Shaping a helical minibinder against a Mycena tautomerase

This site on the Tautomerase/MIF protein from Mycena posed a problem of mixed chemistry. Nonpolar side chains, which are best buried away from water, lay among charged and polar groups that need either water or a partner. A binder had to cover the first kind without stranding the second. All structures and binding effects described here came from prediction, and none was measured.

Target sequence: MPISNLVTNVEIADVKGFSISLSKACSEAWGLPDKDGSRTSASVVYNESLNFDGNHDPAFLLEFQIINMAQAATPKRDAFAKSLCVFLERELGIPQSRGHILFRVLADNEIAIDGITYETWLSSQSR

Starting binder, 90 residues: SKKLFKEFMKEIVEFEEKNPELKEVVRSLKVAVAEFVEYSDDDEFLEEMLKEFQKAAAKVGEDPEKTRKDLEEIIQKLAEELEKLAKESN

In the starting model, the binder's first helix lay against the target helix carrying Leu122, Gln125 and Ser126. Its second helix crossed the target's Ile67 and Tyr118, with salt bridges to Asp108 and Arg39, and its fourth covered the target loop from Gly31 to Pro33. Each mutant carried one or more swaps in the binder and was compared with the working design, meaning the best sequence up to that point.

A86L was strongly disfavored by the calculation. Like alanine, the leucine rested on the target's Gly31, Leu32 and Pro33, so its bulk reached no new partner, and binder Glu35 lost its hydrogen bond to target Tyr118. A larger side chain against this loop probably pushed the binder out of position.

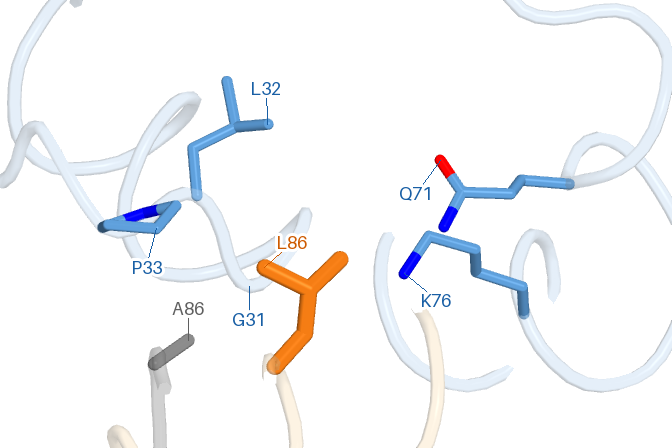
A86L near target Gly31, Leu32 and Pro33, with the old side chain gray, the new one orange and target residues blue. Each close-up shows one of several predicted models, with close polar atoms joined by dashes; some don't hold up in repeat predictions, and the text doesn't count them.

The predicted effect of K10R+S28R+A34G was positive, and this mutant became the working design. Binder Arg10 kept the lysine's contact with target Ser126, Arg28 just brushed target Met69, and Gly34, like the alanine, only grazed target Tyr118 and Leu122. The gains lay elsewhere, as binder Lys6, Val31 and Ala32 met target Arg127, Asp108 and Met69, respectively. The helices may have settled closer, but no single swap could be credited.

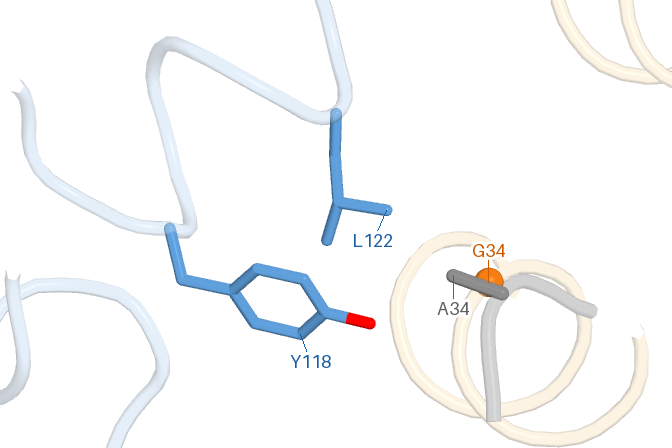
A34G beside target Tyr118 and Leu122.

K6D was predicted to diminish binding. The binder's lysine had lain against target Arg127, whereas the shorter aspartate only skimmed Gln125 and Ser126, and binder Ala32 left target Met69. An acid might seem a natural partner for arginine, but no salt bridge formed, perhaps for lack of reach.

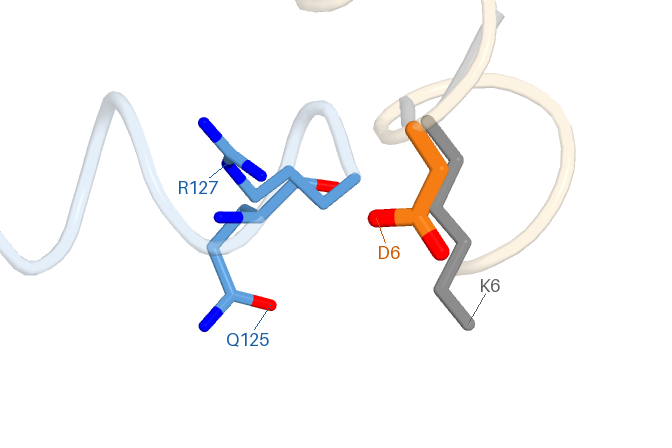
K6D near target Gln125 and Arg127.

E7K+M9I+E48K left predicted binding about the same and was not kept. Binder positions 7 and 48 had no lasting contact with the target in either charge state. Ile9 covered the same target residues as methionine, Leu122, Gln125 and Ser126, suggesting that another sizable nonpolar group could serve. Binder Lys6 slipped off target Arg127, and Val31 off Met69, at no evident net cost.

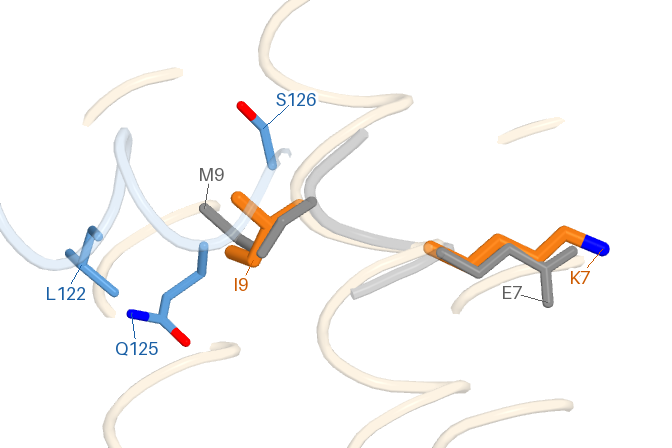
M9I and E7K, with target Leu122, Gln125 and Ser126.

For M9S+E35R+I75W the predicted effect was strongly negative, and the model could not place the binder reliably. Previously, binder Met9 had covered target Leu122, Ile75 had touched target Ala70, and Glu35 had lain across target Ile67 and Met69 while hydrogen bonding to Tyr118. Lost nonpolar surface, reversed charge or added bulk could each have been responsible.

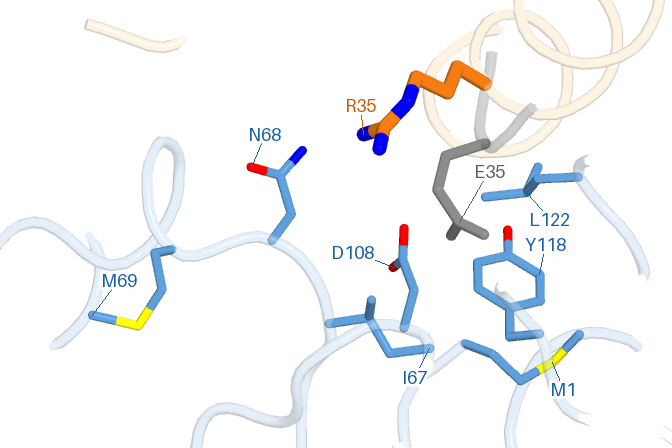
E35R among target Ile67, Met69 and Tyr118.

The calculation favored L85I, which was carried forward. The binder's leucine and isoleucine both sat on target Pro33, so the contacts did not explain the gain. Isoleucine branches closer to the backbone and may have fitted the proline ring better.

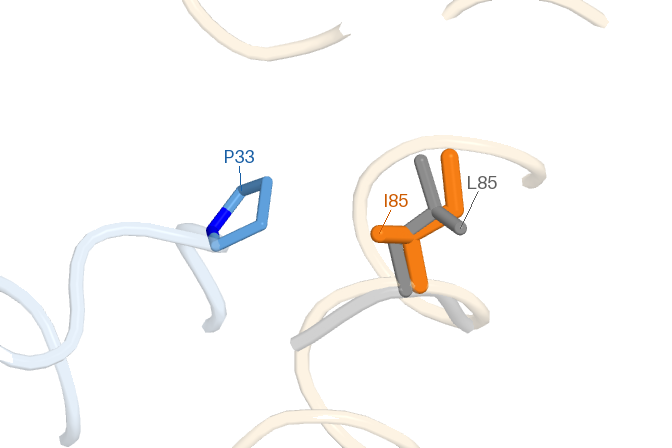
L85I against target Pro33.

K30R+A32G+A86M was predicted to diminish binding sharply, and no dependable complex emerged. In the working design, binder Lys30 hydrogen bonded to target Ser123, Ala32 touched target Met69, and Ala86 sat on the target's Gly31 to Pro33 loop. Crowding by methionine would agree with the A86L result, although glycine also removed a contacting methyl group and tends to loosen helices.

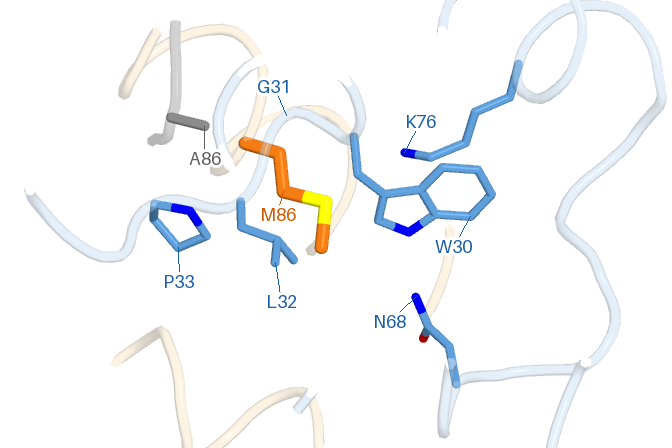
A86M beside target Gly31, Leu32 and Pro33.

Q76N was essentially neutral in the calculation and was set aside. Both amides made only glancing contact with target Ala70, so shortening this binder side chain apparently gave up little.

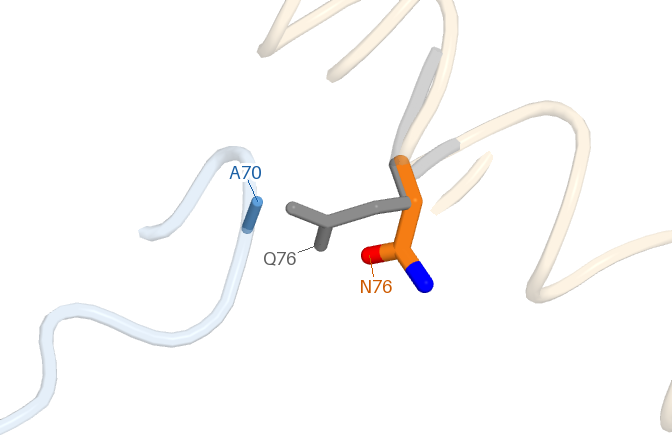
Q76N near target Ala70.

The predicted effect of A79L was negative. The leucine kept alanine's contact with target Met69 and added Ala70, while binder Arg27 gained packing against target Asp108. However, binder Ala32 lost Met69, and Lys6 lost both its packing and its backbone hydrogen bond with target Arg127. The extra bulk seemed to buy local contact at the expense of the overall fit.

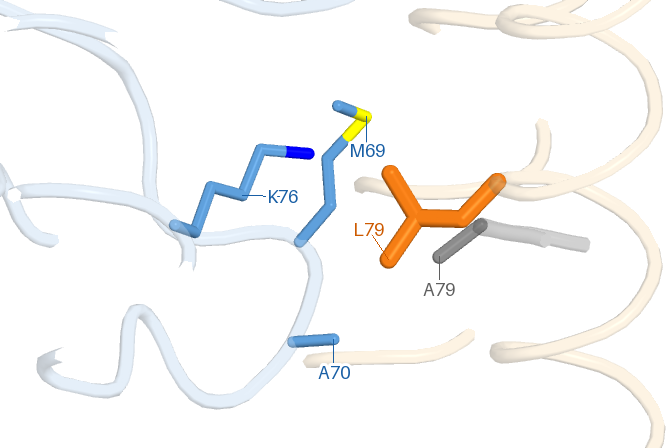
A79L beside target Met69 and Ala70.

K30E was heavily disfavored by the calculation. The binder's lysine had donated a hydrogen bond to target Ser123, while glutamate merely grazed Leu122. Binder Val31 also came away from Leu122, and Lys6 from target Arg127. Beyond the lost bond, a negative charge may have been unwelcome near a target helix that carries Glu119.

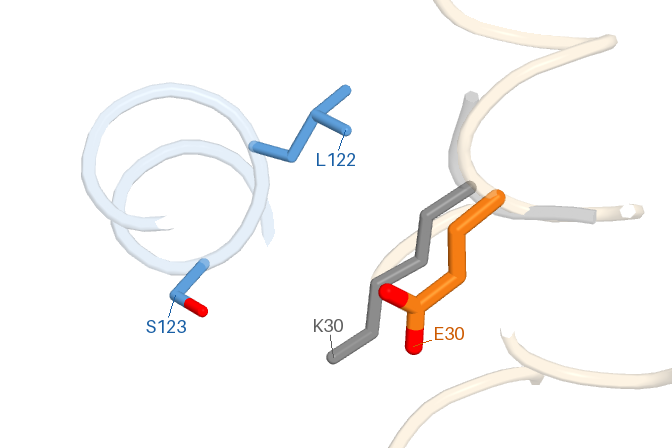
K30E near target Leu122 and Ser123.

V31A+I75P+N90Q was predicted to diminish binding. Binder Val31 had packed among target Met69, Asp108, Tyr118 and Leu122, a patch that alanine scarcely reached. Pro75 loosened the contact with target Ala70, and Gln90 lacked the asparagine's hydrogen bond to the backbone of target Leu32. Binder Glu35 also lost packing on target Tyr118, as did Ala86 on Gly31. Every swap gave something up, and proline can distort a helix, so the blame could not be divided.

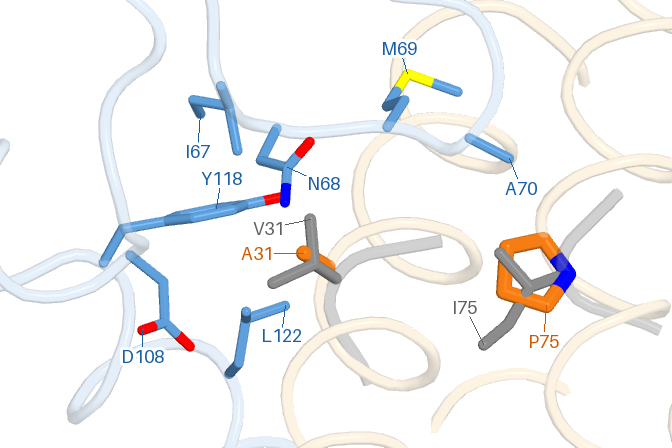
V31A and I75P, with target Met69, Ala70, Tyr118 and Leu122.

V13F+E38K+V60A was predicted to boost binding and became the working design. Where binder Val13 had hardly reached target Ser126, phenylalanine spread over Leu122, Ser123 and Ser126. Lys38 gave up the glutamate's salt bridge with target Arg39, kept the backbone hydrogen bond, and lay against target Tyr118 and Trp121. Lysine's long hydrocarbon stem suits such aromatic rings. Binder position 60 stayed clear of the target.

Elsewhere, binder Arg27 traded a salt bridge with target Glu119 for packing on Asp108 and a hydrogen bond to Asn109, Glu35 added a backbone hydrogen bond with target Tyr118, and Lys6 left target Arg127. The new packing at positions 13 and 38 plausibly drove the gain, though neither swap was tested alone.

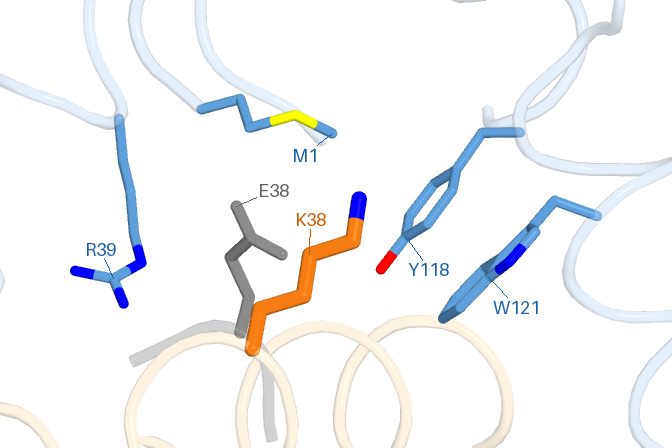
E38K among target Arg39, Tyr118 and Trp121.

M9A had a large negative predicted effect. Alanine still touched target Gln125 and Ser126 but could not reach Leu122 as methionine had. Binder Arg27 and Val31 also lost packing on target Asp108, and Arg27 its hydrogen bond to Asn109. This single swap suggested that a nonpolar group long enough to cover Leu122 helped seat the neighboring binder helix too.

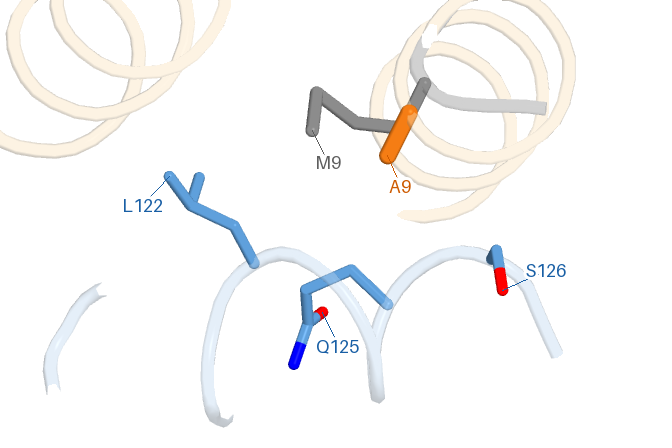
M9A facing target Leu122, Gln125 and Ser126.

The calculation disfavored F13K+K30Q+S89D. Binder Lys13 retained only target Ser126 from the phenylalanine's footprint and brought a positive charge near target Arg127, a likely source of repulsion. Position 30 only grazed target Leu122 before and after, so the Ser123 bond was already absent, and position 89 stayed marginal beside target Pro33 and Lys35. Binder Arg27 switched from target Asn109 back to Glu119, and Val31 lost target Tyr118. Position 13 was the likeliest cause, though it was not isolated.

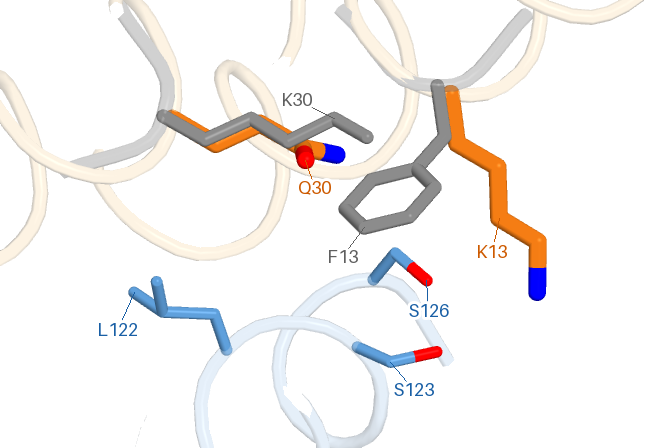
F13K and K30Q, with target Leu122, Ser123 and Ser126.

F5K+R10T+R27L was strongly disfavored, with no trustworthy binding arrangement predicted. Binder Phe5 had packed against target Trp121 and Gln125, and Arg27 had paired with target Asp108 and Asn109, while Arg10 was peripheral. Putting a charge on an aromatic patch and a hydrocarbon beside an acid plausibly mismatched both sites.

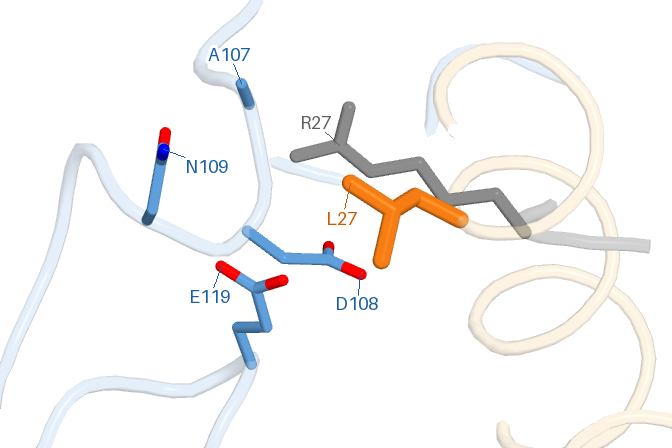
R27L near target Asp108, Asn109 and Glu119.

R10Q+V31A+K38E was predicted to diminish binding greatly. Binder position 10 remained at the fringe, but Ala31 touched only target Met69, where valine had covered Ile67, Asp108 and Tyr118. Glu38 returned to target Arg39 without restoring the salt bridge and abandoned Tyr118 and Trp121. Binder Glu35 lost its packing and side-chain hydrogen bond with target Tyr118, and Ala79 left target Met69. Uncovering Tyr118 from several sides probably explained much of the loss.

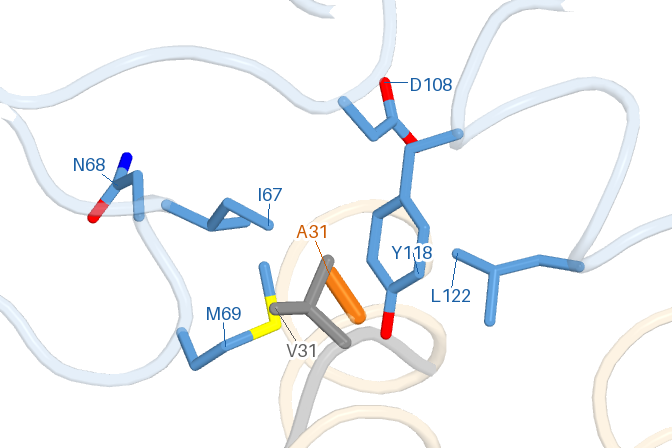
V31A among target Ile67, Met69, Asp108 and Tyr118.

M9I alone made no appreciable predicted difference, so methionine stayed. Isoleucine again covered target Leu122, Gln125 and Ser126. Binder Ser89 gained contact with target Lys35, including a backbone hydrogen bond, while Ala79 and Leu82 lost target Met69. Set beside M9A, this suggested that reaching Leu122 mattered more than the exact side chain.

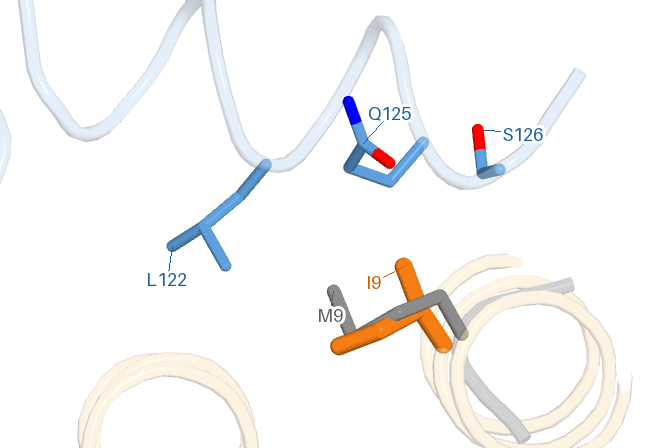
M9I against target Leu122, Gln125 and Ser126.

The best design overall therefore carried K10R+V13F+S28R+A34G+E38K+V60A+L85I. The calculation favored it by a wide margin over the start and modelled its interface with confidence.

Final sequence: SKKLFKEFMREIFEFEEKNPELKEVVRRLKVAVGEFVKYSDDDEFLEEMLKEFQKAAAKAGEDPEKTRKDLEEIIQKLAEELEKIAKESN

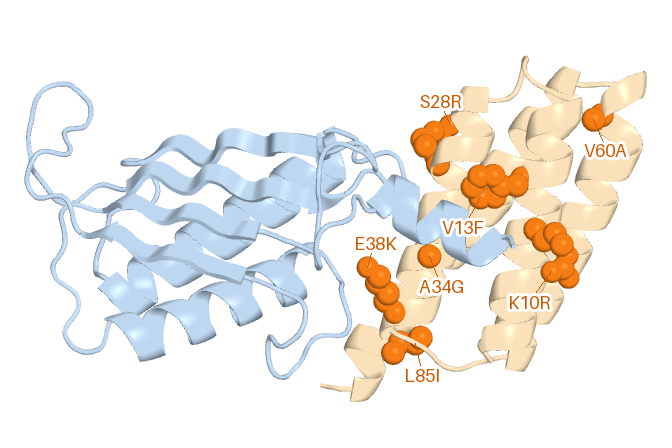
The whole final complex, with the target pale blue, the binder pale orange and side chains that differ from the start as orange spheres.

Against the target helix running from Tyr118 to Ser126, the predictions favored substantial nonpolar side chains. The clearest case was methionine or isoleucine at binder position 9, while support for Phe5 and Phe13 came from combined swaps. Combined swaps also pointed to binder Val31, Glu35 and Lys38 around target Tyr118, providing packing and hydrogen bonds, and to binder Arg27 opposite target Asp108.

Along the binder's fourth helix, the predictions favored isoleucine at 85 on target Pro33, with small alanines at 79 and 86 facing the target's loops. They argued against enlarging those alanines, shrinking positions 9 or 31, placing acids at 6 or 30, and putting lysine at 13 near target Arg127.